The target is a C1q domain-containing protein from Mytilus.

Target sequence: MYFVVIFLVSLGGIYSEECNSPSIIQQMKTEVDFLSKRLTALQGKLSSCEAEPSTSAYTAFTATLSSNDVTLSKGEIVKYSRVLTNIGNCYDSATGVFTVKTSGIYSVSVSMMTPPDMSSHLILTKNGQNLVWLYTGGPYHMASQTVHVALKGGDKLSVQQNSGTQLHAYYNLFTAALIKPGTFKNN

Starting nanobody, numbered sequentially like the target: EVQLQASGGGLVQAGGSLRLSCAASGSNGTIKHRAWYRQSPGKERELVAKSGDGWTYYADSVKGRFTISNDAAKNTVDLQMNSLKPEDTAVYYCNAFVFTRVNGEPDSDHVWGQGTQVTVSS

All structures and binding effects here are a model's predictions, presumably reasonable but not measured.

What does Y57E do? The binder's Tyr57, in CDR2, rests against the target's loop residues Pro116 and Pro139.

Prediction: The variant ranks far worse than the starting design, our initial template, and cannot be placed confidently on the target. Aromatic rings stack well on prolines, and a charged glutamate is probably a poor substitute.

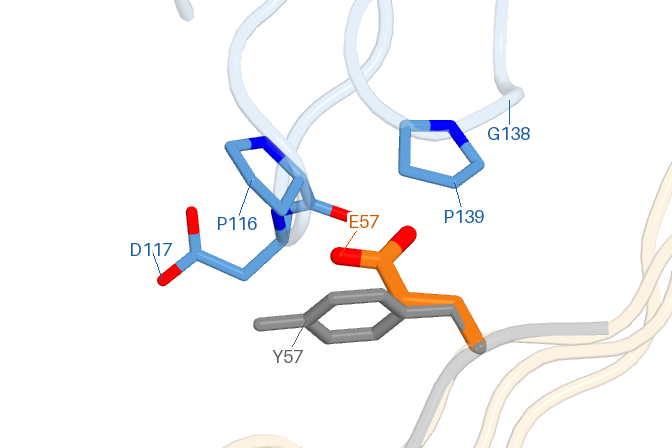
Y57E, overlaid on the template's pose near target Pro116 and Pro139, with the old side chain gray, the new one orange and target residues blue. Each close-up shows one of several predicted models, with close polar atoms joined by dashes; the description keeps to bonds found in a majority of the models.

How about Y57D together with E105K? Alongside that same tyrosine, this changes CDR3's Glu105, which hydrogen-bonds to target Asn130 and lies against Trp133.

Prediction: It scores far below the template, with no reliable pose. Losing the ring could be enough to explain this, so the charge reversal cannot be judged separately.

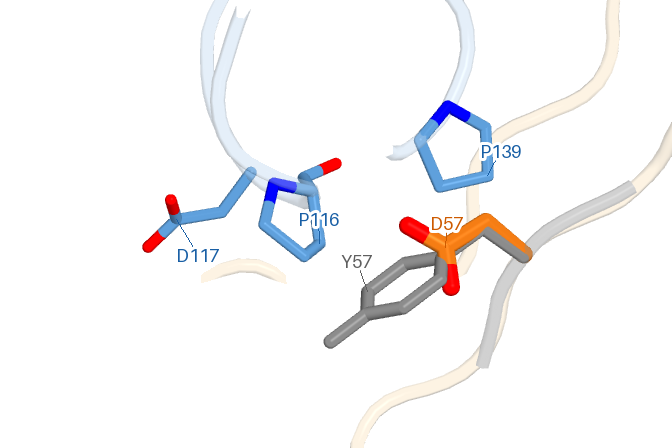
Y57D, overlaid on the template's pose near target Pro116, Asp117 and Pro139.

What happens with T56P? The binder's Thr56, in CDR2, makes no consistent contact with the target.

Prediction: Affinity is expected to fall, and the pose is uncertain. Proline restricts the backbone and may misalign the binder's neighboring Trp55 and Tyr57, which both touch the target.

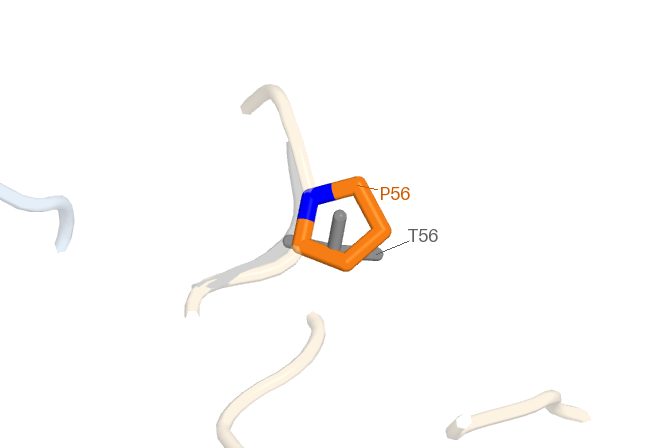
T56P, overlaid on the template's pose, with no target residue close enough to draw.

What is the effect of F99M? Phe99, in CDR3, packs against His121 and Tyr135 on the target's strands.

Prediction: The variant ranks about the same, and the template stays. Methionine reaches the same partners, so a flexible nonpolar side chain seems adequate in this setting.

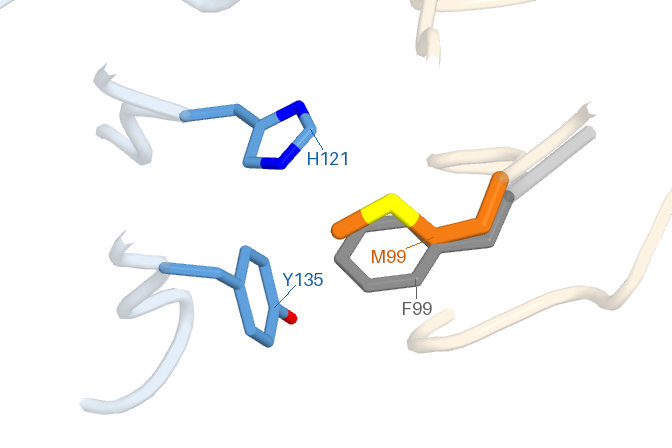
F99M beside target His121 and Tyr135.

How does S108T fare? CDR3's Ser108 hydrogen-bonds to target His121 and Ser163 and also sits against the histidine.

Prediction: It scores below the template. Threonine keeps these interactions, but the binder's Phe99 loses touch with His121. The added methyl group may crowd this spot.

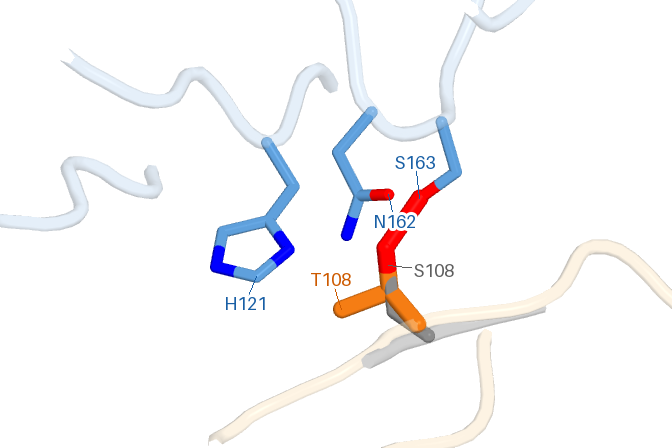
S108T near target His121, Asn162 and Ser163.

What about Y57Q, which puts a neutral amide where the binder's tyrosine meets target Pro116 and Pro139?

Prediction: This is expected to be a much weaker binder, again without a dependable pose. Since an uncharged replacement also fares badly, the missing ring is a likelier cause than charge alone.

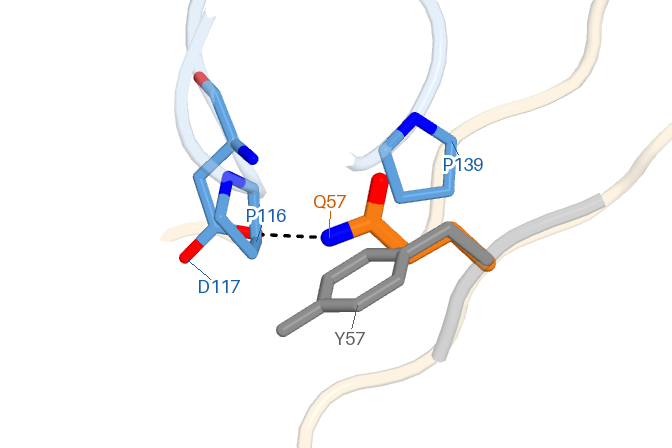
Y57Q near target Pro116, Asp117 and Pro139.

What does S108A do? It removes the hydroxyl from the binder serine that hydrogen-bonds to target His121 and Ser163.

Prediction: The variant ranks better and becomes the template. Ala108 still nestles against His121 and bonds to Ser163 through its own backbone. A small side chain apparently matters more here than a hydroxyl, which is costly to strip of water.

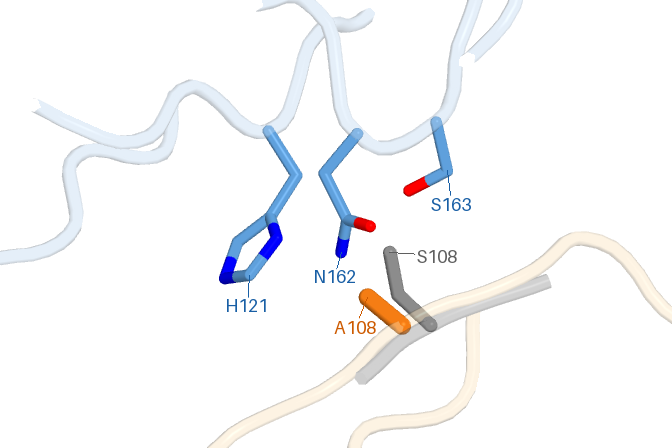
S108A near target His121, Asn162 and Ser163.

What comes of pairing H33E with F97Y? His33, in CDR1, packs against and hydrogen-bonds to target Tyr135. Phe97, in CDR3, touches His121, Tyr135 and Ser163.

Prediction: Modelled affinity rises, and both changes enter the template. Glu33 keeps the Tyr135 interactions and adds a hydrogen bond to Ser119. Tyr97 lies against Ser119 and Tyr135 and bonds to Ser163 and the backbone of His121. Nearby, the binder's Lys32 slips away from Tyr135, and its Lys50 switches backbone partners on the target loops. The added polar bonds plausibly help, but neither change can be credited alone.

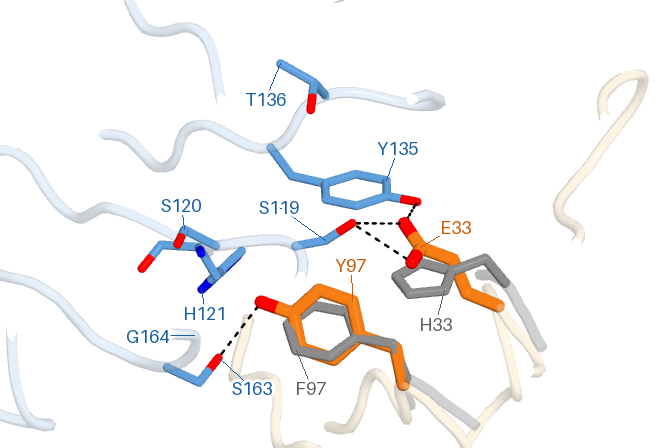
H33E and F97Y among target Ser119, His121, Tyr135 and Ser163.

What happens with Y97W? The binder's Tyr97 fits against target Ser119 and Tyr135 while hydrogen-bonding to Ser163 and the His121 backbone.

Prediction: The variant scores far below the template. Tryptophan gains packing on Ser120 and His121 but gives up the backbone bond. The binder's Glu33 also stops packing on Tyr135, and Leu47 and Lys50 lose interactions with Pro116. The larger ring probably pushes its surroundings out of place.

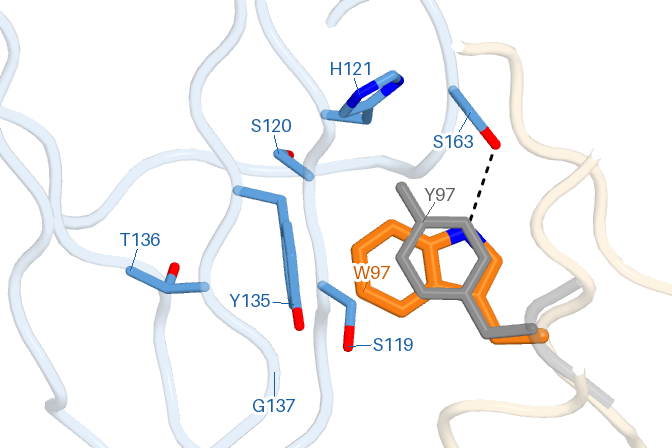
Y97W near target Ser119, Ser120, His121 and Tyr135.

How does P106L compare? CDR3's Pro106 leans on target Trp133 and hydrogen-bonds to it through the backbone.

Prediction: It ranks worse. Leucine preserves both interactions and reaches His121 too, while the binder's Lys50 stops packing on Pro116. The contacts offer no clear explanation, though proline's stiffness may help shape CDR3.

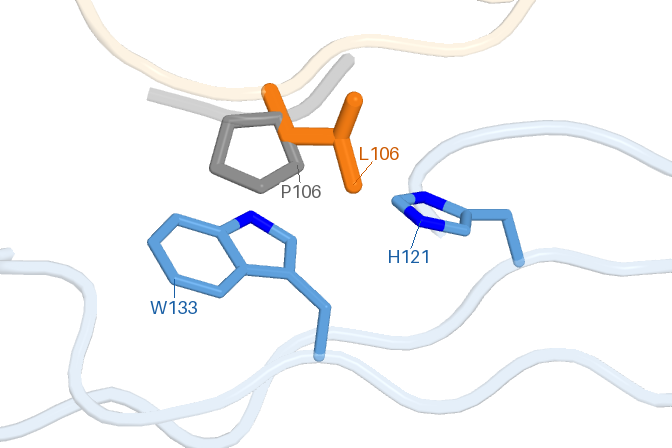
P106L beside target His121 and Trp133.

What about K32L? In the template, CDR1's Lys32 only grazes target Tyr135.

Prediction: Computed affinity falls sharply. Leucine does pack on Tyr135, but the interface shifts: the binder's Leu47 and Lys50 lose their packing on Pro116, and Lys50 trades a backbone bond at Asp117 for one at Gly137. Whether that accounts for so large a drop is unclear.

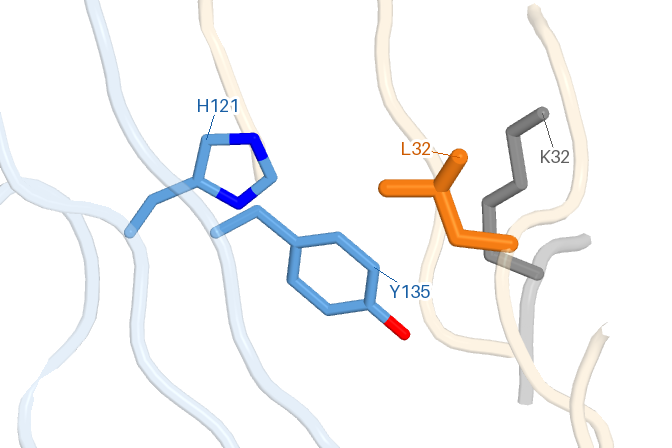
K32L near target His121 and Tyr135.

What is the effect of H110F? His110, in CDR3, touches target Met118 and hydrogen-bonds to the backbone of Ser119.

Prediction: The variant scores above the template and replaces it. Phe110 leaves those partners to lie against Gly164, while the binder's Lys50 regains bonds to the Met118 and Gly137 backbones in place of the one to Asp117. Having no side chain, glycine exposes a flat patch that probably suits a nonpolar ring.

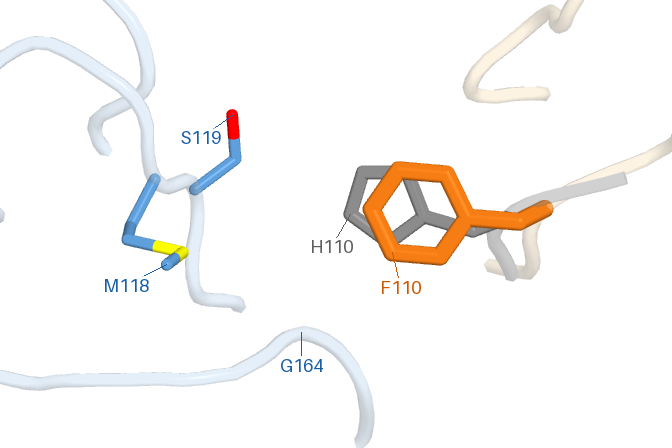
H110F near target Met118, Ser119 and Gly164.

How does Y97T fare? The binder's Tyr97 now contacts target Ser119, Tyr135 and Ser163, with hydrogen bonds to His121 and Ser163.

Prediction: A much weaker binder is expected. Threonine touches only Tyr135, and the binder's Lys50 loses its bonds to the Pro116 and Met118 backbones. Taken with the tryptophan result, this suggests that the site needs a ring of tyrosine's size to fill it and position the hydroxyl.

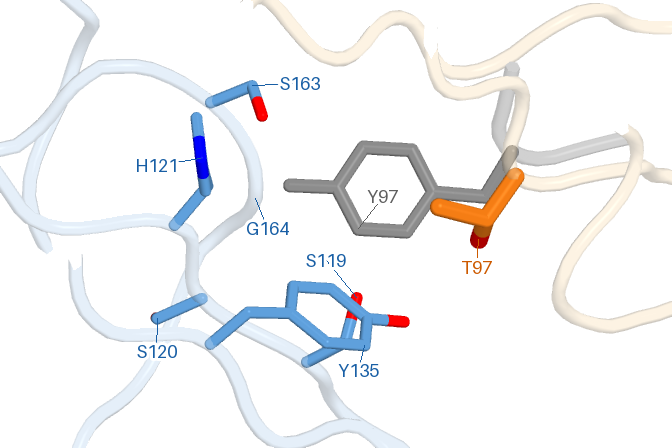
Y97T near target Ser119, His121, Tyr135 and Ser163.

What does F110Y do? It adds a hydroxyl to the binder ring resting on target Gly164.

Prediction: The variant ranks worse. Tyrosine stays on Gly164 without gaining a hydrogen bond, and the binder's Lys50 loses interactions with Pro116 and Asp117. Histidine also scores below phenylalanine here, so a wholly nonpolar ring seems preferable.

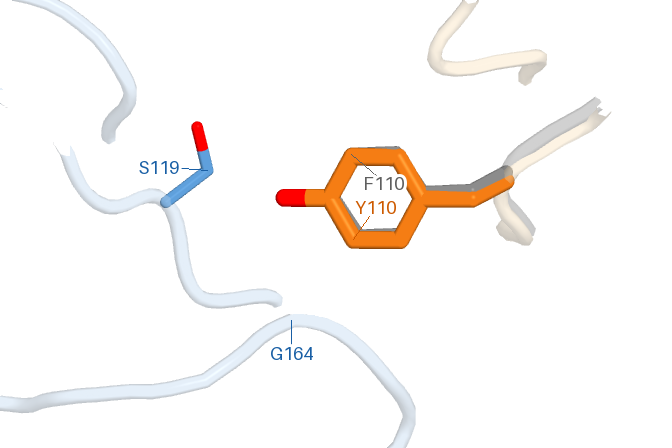
F110Y near target Ser119 and Gly164.

What happens with A108V? The binder's Ala108 sits against target His121, and its backbone bonds to Ser163.

Prediction: It scores far below the template. Valine touches both residues but loses the hydrogen bond, and the binder's Phe110 comes off Gly164. Like threonine, valine branches close to the backbone, where there appears to be little room.

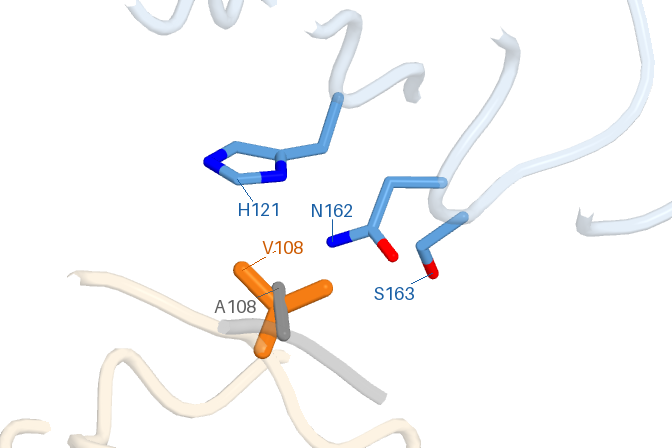
A108V near target His121, Asn162 and Ser163.

How does F99M fare in the current template? The binder's Phe99 still packs against target His121 and Tyr135.

Prediction: Modelled affinity drops steeply. Methionine now hardly reaches His121 and leaves Tyr135, which the binder's Lys32 touches instead. The same change is neutral in the starting design, so the intervening changes seem to make the ring more important.

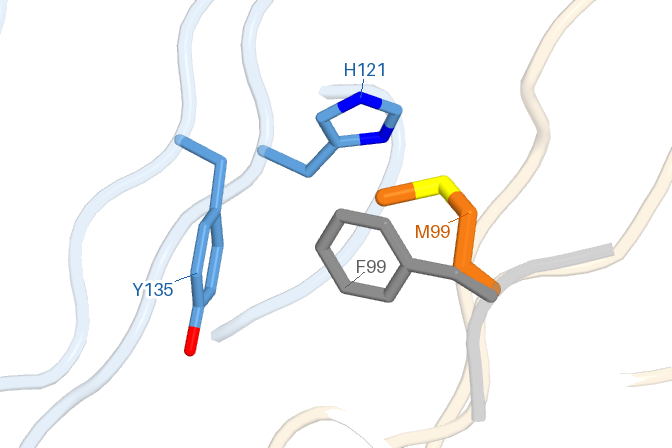
F99M near target His121 and Tyr135.

The best design carries H33E, F97Y, S108A and H110F. It ranks far better than the start, and its interface is predicted with confidence.

Final sequence: EVQLQASGGGLVQAGGSLRLSCAASGSNGTIKERAWYRQSPGKERELVAKSGDGWTYYADSVKGRFTISNDAAKNTVDLQMNSLKPEDTAVYYCNAYVFTRVNGEPDADFVWGQGTQVTVSS

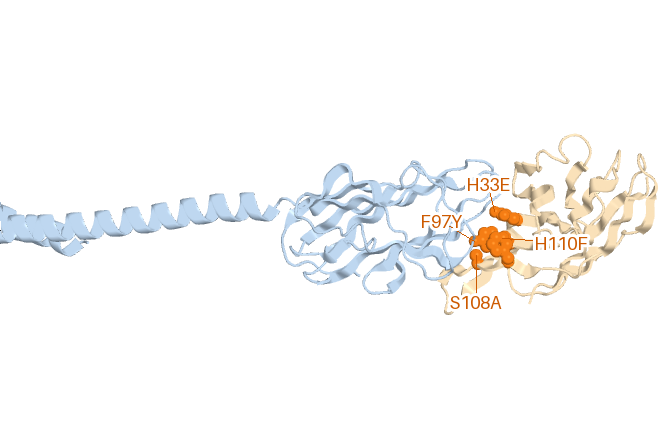
The final complex, with the target pale blue, the binder pale orange and the changed side chains as orange spheres.

Against this target, the predictions favor well-fitted rings on the binder: tyrosine at 57 against the target's prolines, phenylalanine at 99 against His121 and Tyr135, and phenylalanine at 110 over Gly164. They favor Tyr97 and Glu33 as a pair, bonding around target Ser119, His121, Tyr135 and Ser163, along with a small alanine at 108, proline at 106 and lysine at 32. The binder's Lys50 and Trp55 on the target loops, and Glu105 and Asp107 at target Asn130 and Asn162, also carry the modelled interface, though none is tested alone.

The predictions disfavor replacing ring 57 with an acid or amide, proline at 56, a much larger or smaller residue at 97, branching at 108 and polar rings at 110. Extra contacts alone do not ensure a better rank, and a change tolerated in one template can be costly in another.